Scientist: What chemical problem does this site pose? The target is a DUF3486 family protein from Corallococcus, and the binder is a 90-residue minibinder.

Colleague: The site is mostly helical and chemically mixed. A nonpolar strip of alanine, leucine and valine lies beside a dense mix of acidic and basic side chains. A binder has to fill the strip snugly while placing its own charges opposite the right partners. As for the evidence, a computational model predicts the interfaces and scores the changes in binding; neither structures nor outcomes are measured, and whether any design really binds is unknown.

Scientist: These are the sequences we start from.

Target: MTASSNERGRGRFRAIVEQTIQLARAMDEEYERLYPSTGGLLTASDLVRREVDALTGVRPRPAEQAFNQHLQVLDAADLVALVTLHYVGRDFQETDKPEKVLQRQRIGMKSSRAAEDAREKLSERSRLDGLLVQGLRKARSIGLDIEALPLTK

Starting binder: GVHIDPYATPKSIYRTAALVGAAGGVNYELMLDLLDQVIEAVKHSDDFSKEQRKEALKQVRKLKKRLKKGEVTAEEALEQLILILYPFVQ

Predicted complex (target, then binder):
């Protein structure tokens, strides 16, 4: 029997996107808990300390770890597709054509370090959850089937 | 020395600058080289928007000029670089 309409609306890549959104949101919430935006002047010394904390692991970041572990198990095509979708959210208009999105995917796949480049971009993007949510919304408006992104060469 | 991939993400550029700050002891030549590498990375990284690139280049080039004129020390220039880059990785 065919899957329910809800299950048919959730493809393999869509599930990866939704998991990425959840983990990115958790990572951002963790960061805000560690470094609240409560006013006061940020100094260069404050910012250096934050980066040293991250490097040395002195302040545990289990949400960031879970996010990074999620990215480590994805292949290059899915990673580049996540990057492409976040560009759709950040940079595209609802009037853009699906071919413009597919071309962005092809560009990302040309790199000899496609997976590593994509992981770096995704792990270092603040508010990635919002960008991916907007990417899903705009992909629908553009008429792009997002399941096609990781299949595009 | 310090190396920045000319196609680095904004956050990677920022983290490199912050870690140079953590190591301490930056001198004029190291700082000048770092600023040159940051400029190249900002020019070529595909993760800066057009507006972000224009603003970042303006600020980093201005900082390089001030360093060369002796208006800031190498350590002051590094602090200012970290503060210039931070908004682009928010």
């Amino acid at each position: 029997m065919t899957a329910s309409s809800n299950e048919r609306g959730r493809g393999r890549f869509r599930a990866i996107v939704e998991q990425t959104i959840q983990l990115a949101r958790a990572m951002d919430e963790e960061y805000e808990r560690l470094y609240p935006s409560t006013g006061g002047l940020l100094t260069a010394s404050d910012l250096v300390r934050r980066e040293v904390d991250a490097l040395t692991g002195v302040r545990p970041r289990p949400a960031e770890q879970a996010f990074n572990q999620h990215l480590q198990v994805l292949d290059a095509a899915d990673l580049v597709a996540l990057v492409t979708l976040h560009y759709v959210g950040r940079d595209f208009q609802e009037t853009d054509k699906p071919e413009k999105v597919l071309q962005r995917q092809r560009i990302g796949m040309k790199s000899s370090r496609a997976a590593e480049d994509a992981r770096e971009k995704l792990s270092e993007r603040s508010r990635l959850d919002g960008l991916l949510v907007q990417g899903l919304r705009k992909a629908r408006s553009i008429g792009l089937d997002i399941e096609a992104l990781p299949l595009t060469k | 020395g310090v190396h920045i991939d000319p196609y680095a993400t904004p956050k990677s550029i920022y983290r490199t600058a912050a870690l140079v700050g953590a190591a301490g002891g930056v001198n004029y030549e190291l700082m000048l080289d770092l600023l040159d590498q940051v400029i190249e990375a900002v020019k070529h990284s595909d993760d800066f928007s057009k507006e972000q690139r224009k603003e970042a280049l303006k600020q980093v080039r201005k900082l390089k000029k001030r360093l060369k004129k002796g208006e800031v020390t190498a350590e002051e220039a590094l602090e200012q670089l970290i503060l210039i880059l931070y908004p682009f990785v928010q």

Colleague: The starting binder is the first parent. Each edit is compared with the current parent and replaces it only if it is predicted to be better.

Scientist: Trial 1 is p.Arg15Lys, on the binder's first helix. Arg15 forms a salt bridge with the target's Glu51. Is the edit expected to be affinity-enhancing or affinity-reducing?

Colleague: Expected to be neither, so the parent stays. Lys15 only grazes Glu51, while the binder's Tyr86 gains a hydrogen bond to target Arg50. Lysine keeps the positive charge, which may be why so little changes.

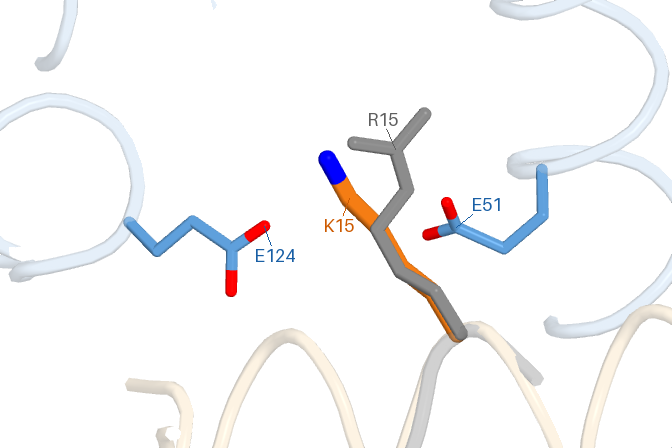
Close-up of p.Arg15Lys, with the old side chain in gray, the new one in orange and the target's Glu51 and Glu124 in blue. The close-ups each come from a single predicted structure, whose polar contacts are dashed; the text goes by what most predictions agree on, which may be fewer bonds.

Scientist: Trial 2 is p.Ser12Ala, also on the first helix. The backbone of Ser12 hydrogen-bonds to target Glu124. Does the edit weaken the interaction between the binder and the target?

Colleague: No, the interaction is predicted to be essentially unaffected, and the parent stays. Ala12 loses that backbone bond and sits only loosely near target Glu120. The serine hydroxyl probably contributes little here.

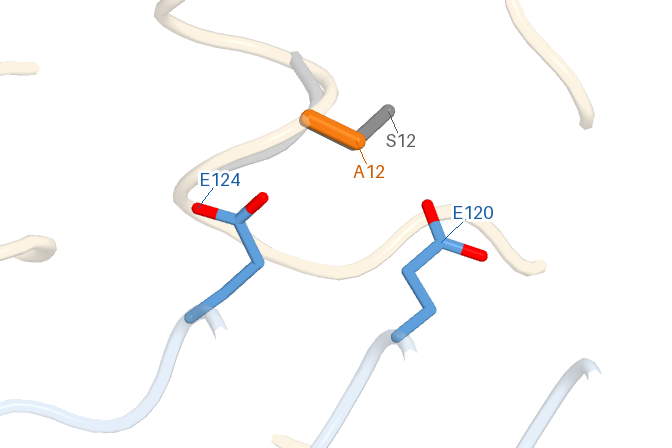
Close-up of p.Ser12Ala, with the target's Glu120 and Glu124.

Scientist: Trial 3 is p.Val26Ile, in a binder loop. Val26 has no steady contact with the target. Does the p.Val26Ile variant lose affinity for the target?

Colleague: No, affinity is predicted to be preserved, and the parent is unchanged. Ile26 has no steady target contact either. One extra carbon away from the interface would plausibly matter little.

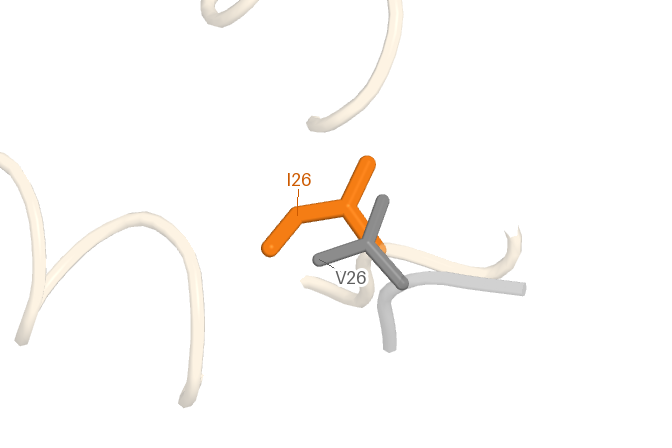
Close-up of p.Val26Ile, where no target residue is close enough to be drawn.

Scientist: Trial 4 is p.Lys11Asn, on the first helix. Lys11 lies against target Glu124. Is it expected to be affinity-enhancing or affinity-reducing?

Colleague: Expected to be enhancing, by a large margin, so the variant with Asn11 becomes the parent. Yet Asn11 rests against the same Glu124, and no other contact changes. Giving up a positive charge beside a glutamate would not obviously help, so the contacts leave this gain unexplained.

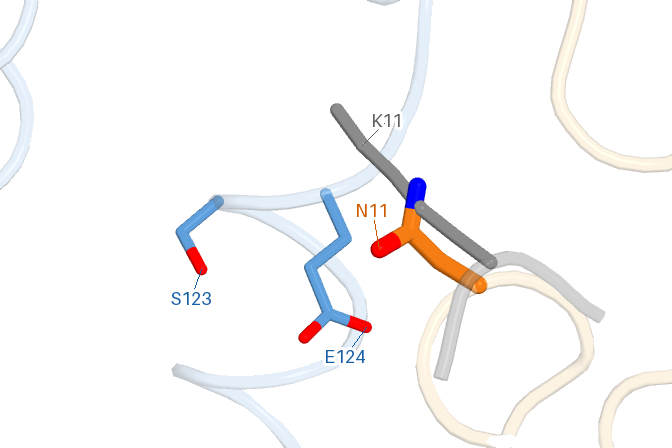
Close-up of p.Lys11Asn, with the target's Ser123 and Glu124.

Scientist: Trial 5 is p.Leu83Phe, on the binder's fourth helix. Leu83 sits against target Ala44. Does the edit weaken the interaction?

Colleague: Yes, it is predicted to weaken it, and the Asn11 parent stays. Phe83 reaches more of the target, touching Thr43, Ala44 and Leu47, but the neighboring Ile82 loses its contact with Ala44. The larger ring may be crowding its neighbor.

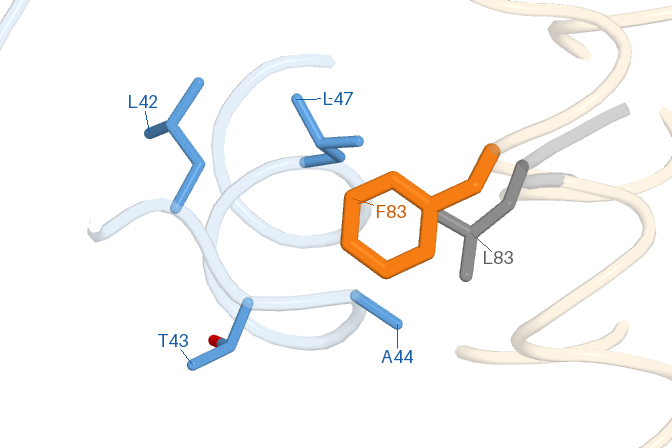
Close-up of p.Leu83Phe, with the target's Leu42, Thr43, Ala44 and Leu47.

Scientist: Trial 6 is p.Tyr86Met, further along the fourth helix. Tyr86 nestles against target Leu42 and Leu47. Does the p.Tyr86Met variant lose affinity for the target?

Colleague: Yes, a large loss of affinity is predicted, and the parent stays. The model cannot place this variant reliably, so there are no new contacts to interpret. Methionine is nonpolar but lacks the aromatic ring, which may be what those leucines need.

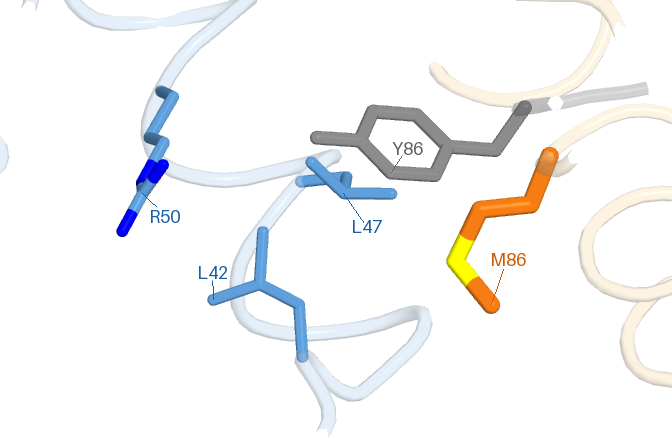
Close-up of p.Tyr86Met, with the target's Leu42, Leu47 and Arg50.

Scientist: Trial 7 is p.Asp46Trp, in a loop. In the parent, Asp46 forms a salt bridge with target Lys121, and its backbone hydrogen-bonds to target Arg104. Is the edit expected to be enhancing or reducing?

Colleague: Expected to be strongly reducing, so the parent stays. Trp46 lies against target Tyr87 and Arg104. Binder Asp47 switches its salt bridge from target Arg125 to Lys121, and Thr9 and Ala18 lose contacts with target Glu120 and Val48. The likely cost is a negative charge removed from a basic patch.

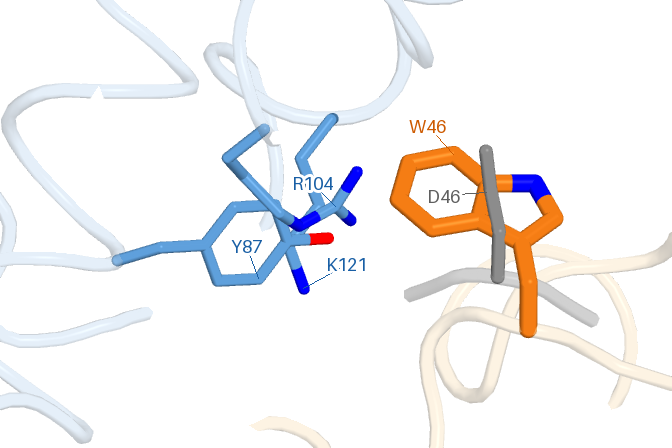
Close-up of p.Asp46Trp, with the target's Tyr87, Arg104 and Lys121.

Scientist: Trial 8 returns to position 12 with p.Ser12Tyr. In the parent, Ser12 makes only light contact with target Glu120 and Glu124. Does the edit weaken the interaction?

Colleague: Yes, it is predicted to weaken it greatly, and the parent stays. Tyr12 touches the same two glutamates just as lightly. Tyr86 and Val89 gain hydrogen bonds to target Arg50 and Ser126, but Thr9 loses Glu120 and Asp46 loses both Arg104 and Lys121. Since alanine is tolerated here, bulk is a likelier culprit than the missing serine.

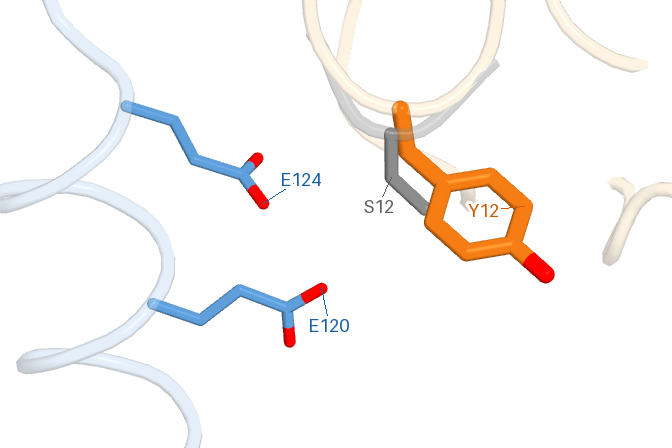
Close-up of p.Ser12Tyr, with the target's Glu120 and Glu124.

Scientist: Trial 9 is p.Phe48Gln, in the same loop as Asp46. Phe48 only brushes target Arg90. Does the p.Phe48Gln variant lose affinity?

Colleague: Yes, a large loss is predicted, and the parent stays. Gln48 brushes Arg90 and Arg125. Elsewhere, Arg15 loses its salt bridge with target Glu51, and Asp46 loses its contacts with Arg104 and Lys121, though Asp47 gains a salt bridge with Lys121. Swapping a large aromatic for a polar side chain may unsettle the loop, but the contacts at position 48 alone don't explain the drop.

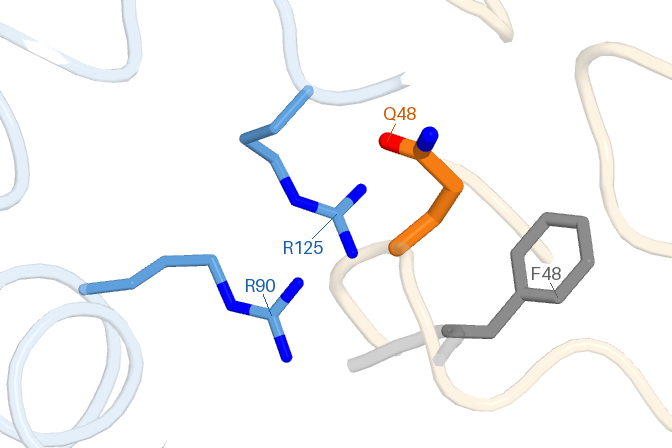
Close-up of p.Phe48Gln, with the target's Arg90 and Arg125.

Scientist: Trial 10 is p.Ile82Phe, on the fourth helix. Ile82 fits against target Ala44 and Leu47. Is it expected to be enhancing or reducing?

Colleague: Expected to be strongly reducing, and the parent stays. Phe82 keeps Ala44 but loses Leu47. On the first helix, Thr9 loses target Glu120, while Tyr14 and Ala18 lose Glu51. The ring is probably too large for this spot.

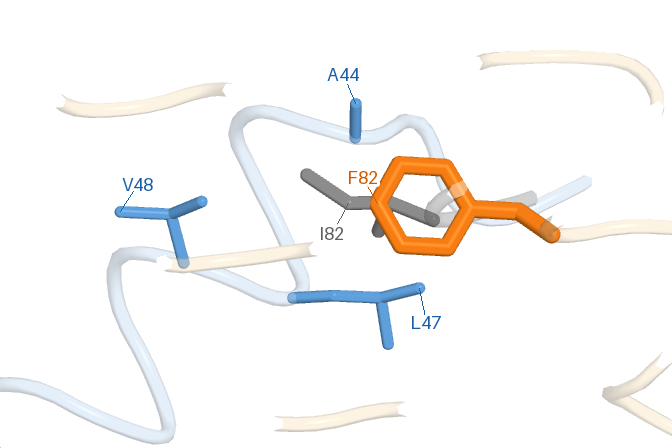
Close-up of p.Ile82Phe, with the target's Ala44, Leu47 and Val48.

Scientist: Trial 11 is p.Tyr14Gln, on the first helix. Tyr14 lies against target Leu47 and Glu51. Does the edit weaken the interaction?

Colleague: Yes, it is predicted to weaken it, and the parent stays. Gln14 keeps only a slight touch on Leu47. Arg15 and Leu83 pick up contacts with target Glu51 and Thr43, while Thr9 loses Glu120. The loss of the aromatic ring is a plausible reason.

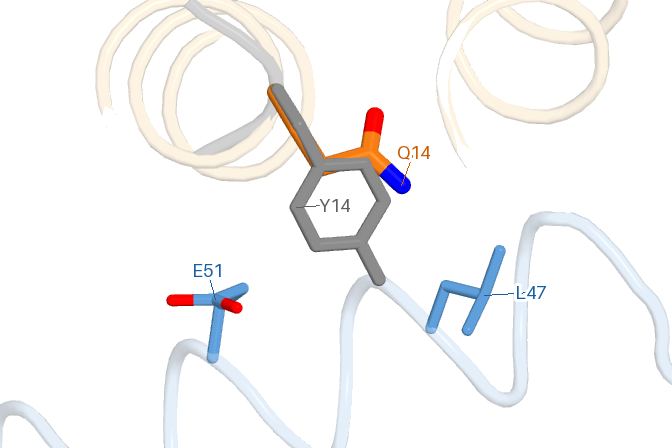
Close-up of p.Tyr14Gln, with the target's Leu47 and Glu51.

Scientist: Trial 12 is p.Tyr14Leu, replacing the same tyrosine and its contacts with Leu47 and Glu51. Does this variant lose affinity?

Colleague: Yes, a large loss is predicted, and the parent stays. The model has no dependable placement for it, so its contacts can't be read. Leucine is nonpolar yet fares no better than glutamine, which suggests that greasiness alone cannot replace the aromatic ring.

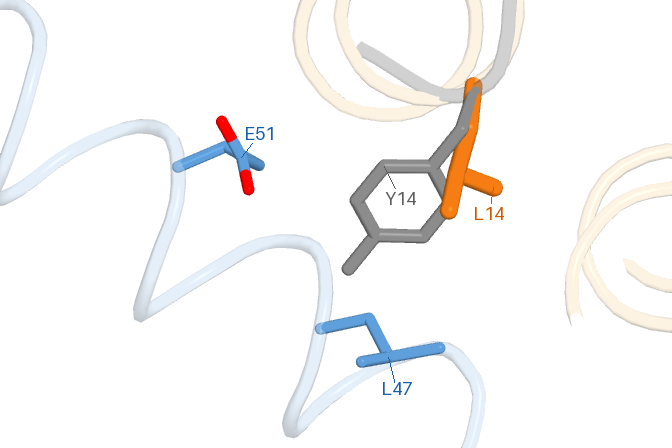
Close-up of p.Tyr14Leu, with the target's Leu47 and Glu51.

Scientist: Trial 13 is p.Glu79Arg, at the start of the fourth helix's contact strip. Glu79 rests against target Ala44. Is it expected to be enhancing or reducing?

Colleague: Expected to be strongly reducing, and the parent stays. Arg79 still rests against Ala44, and no other contact changes, so the contacts don't explain the result. The reversal of charge is the obvious suspect, but no charged target partner is seen for either side chain.

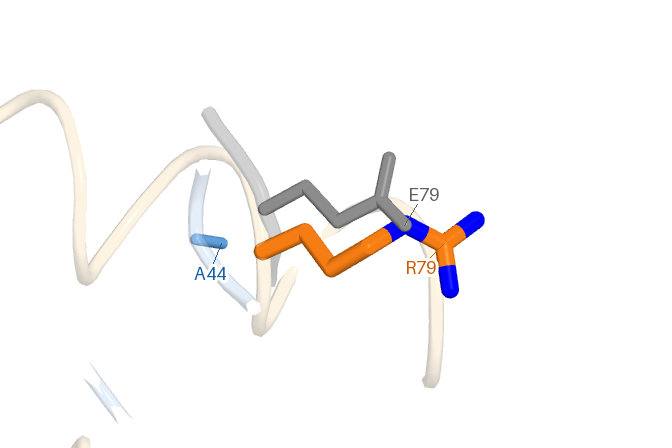
Close-up of p.Glu79Arg, with the target's Ala44.

Scientist: Trial 14 is p.Gln52Met, on the binder's third helix. Gln52 makes only slight contact with target Arg90. Does the edit weaken the interaction?

Colleague: No, the interaction is predicted to tighten, and the variant carrying both Asn11 and Met52 becomes the parent. Met52 settles firmly against Arg90, though Thr9 loses target Glu120. A long, nonpolar side chain probably suits the carbon chain of that arginine.

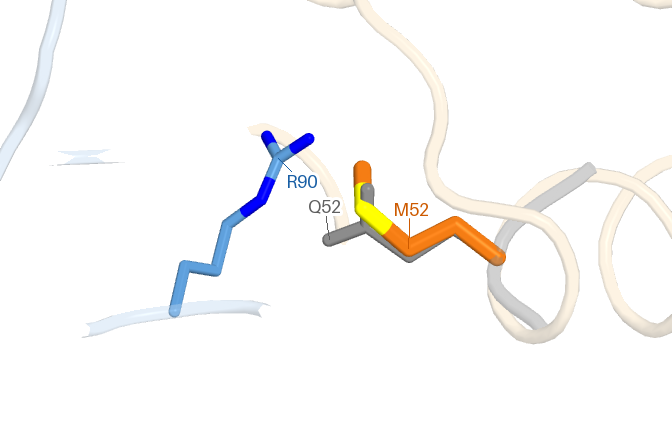
Close-up of p.Gln52Met, with the target's Arg90.

Scientist: Trial 15 is p.Asp47Ile, in the loop. Asp47 hydrogen-bonds to target Tyr87, pairs with Arg125 in a salt bridge and lies against Lys121, and its backbone hydrogen-bonds to Arg90. It also sits near Glu124, a like charge. Does the p.Asp47Ile variant lose affinity?

Colleague: Yes, a large loss is predicted, and the parent stays. The modelled placement is too uncertain to give contacts for Ile47. Isoleucine can't form the salt bridge or the side chain's hydrogen bond, and that probably outweighs any relief from the nearby Glu124.

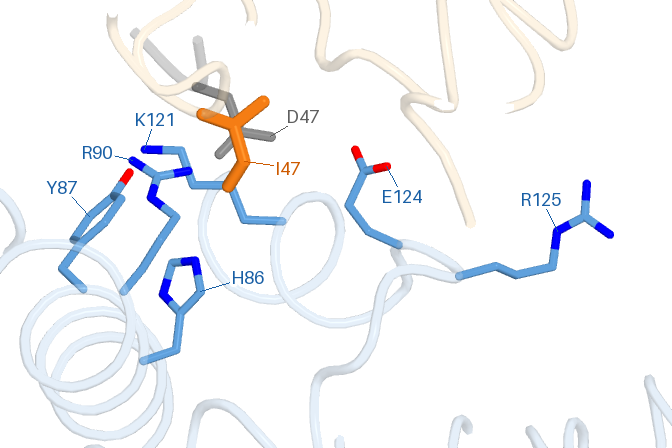
Close-up of p.Asp47Ile, with the target's His86, Tyr87, Arg90, Lys121, Glu124 and Arg125.

Scientist: Trial 16 is p.Gly21Asp, toward the end of the first helix. Gly21 comes only lightly near target Val48. Is it expected to be enhancing or reducing?

Colleague: Expected to be neither, and the parent stays. Asp21 lies against Val48 and Thr9 gains contact with target Lys121, but Ile82 loses Ala44. These gains and losses may roughly cancel.

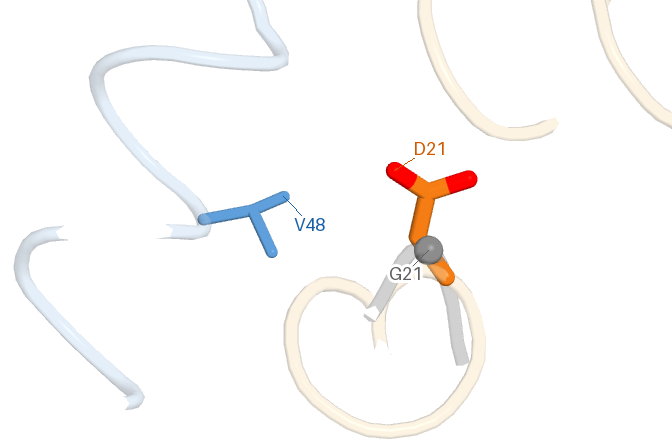
Close-up of p.Gly21Asp, with the target's Val48.

Scientist: Which design stands as the best overall?

Colleague: The parent with p.Lys11Asn and p.Gln52Met, predicted to bind far better than the starting binder.

Best design: GVHIDPYATPNSIYRTAALVGAAGGVNYELMLDLLDQVIEAVKHSDDFSKEMRKEALKQVRKLKKRLKKGEVTAEEALEQLILILYPFVQ

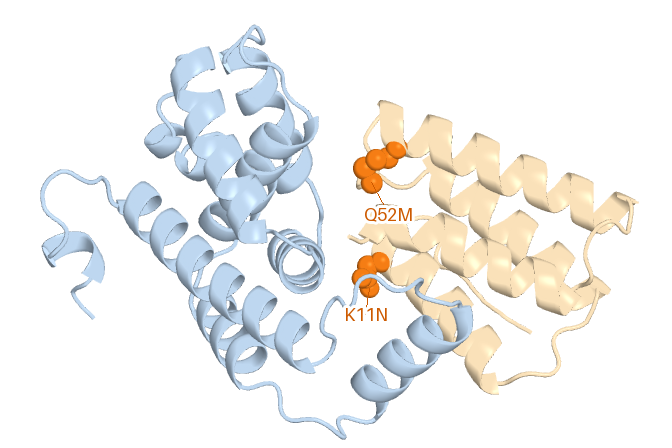
The whole final complex, with the target in pale blue, the binder in pale orange and the side chains that differ from the start as orange spheres.

Scientist: So what does this target want from a binder?

Colleague: The predictions favor acidic residues in the loop: Asp46 and Asp47 face the target's Arg104, Lys121 and Arg125, and an uncharged replacement at either costs a lot. They favor tyrosine at 14 and 86, against the leucines of the nonpolar strip; every substitute tried there lacks the ring and does worse. At 82 and 83, isoleucine and leucine are favored over phenylalanine, even where the ring touches more of the target.

Scientist: And the remaining positions?

Colleague: Position 12 should stay small, since serine and alanine score alike and tyrosine does badly. Position 15 accepts arginine or lysine, so a positive charge near the target's glutamates seems sufficient. Met52 is favored against Arg90. Asn11, Phe48 and Glu79 are worth keeping, though the contacts don't fully explain why. Positions 21 and 26 tolerate the single edit tried at each. What to avoid is bulk where the fit is close, lost charge in the acidic loop, and the assumption that more contacts mean tighter predicted binding.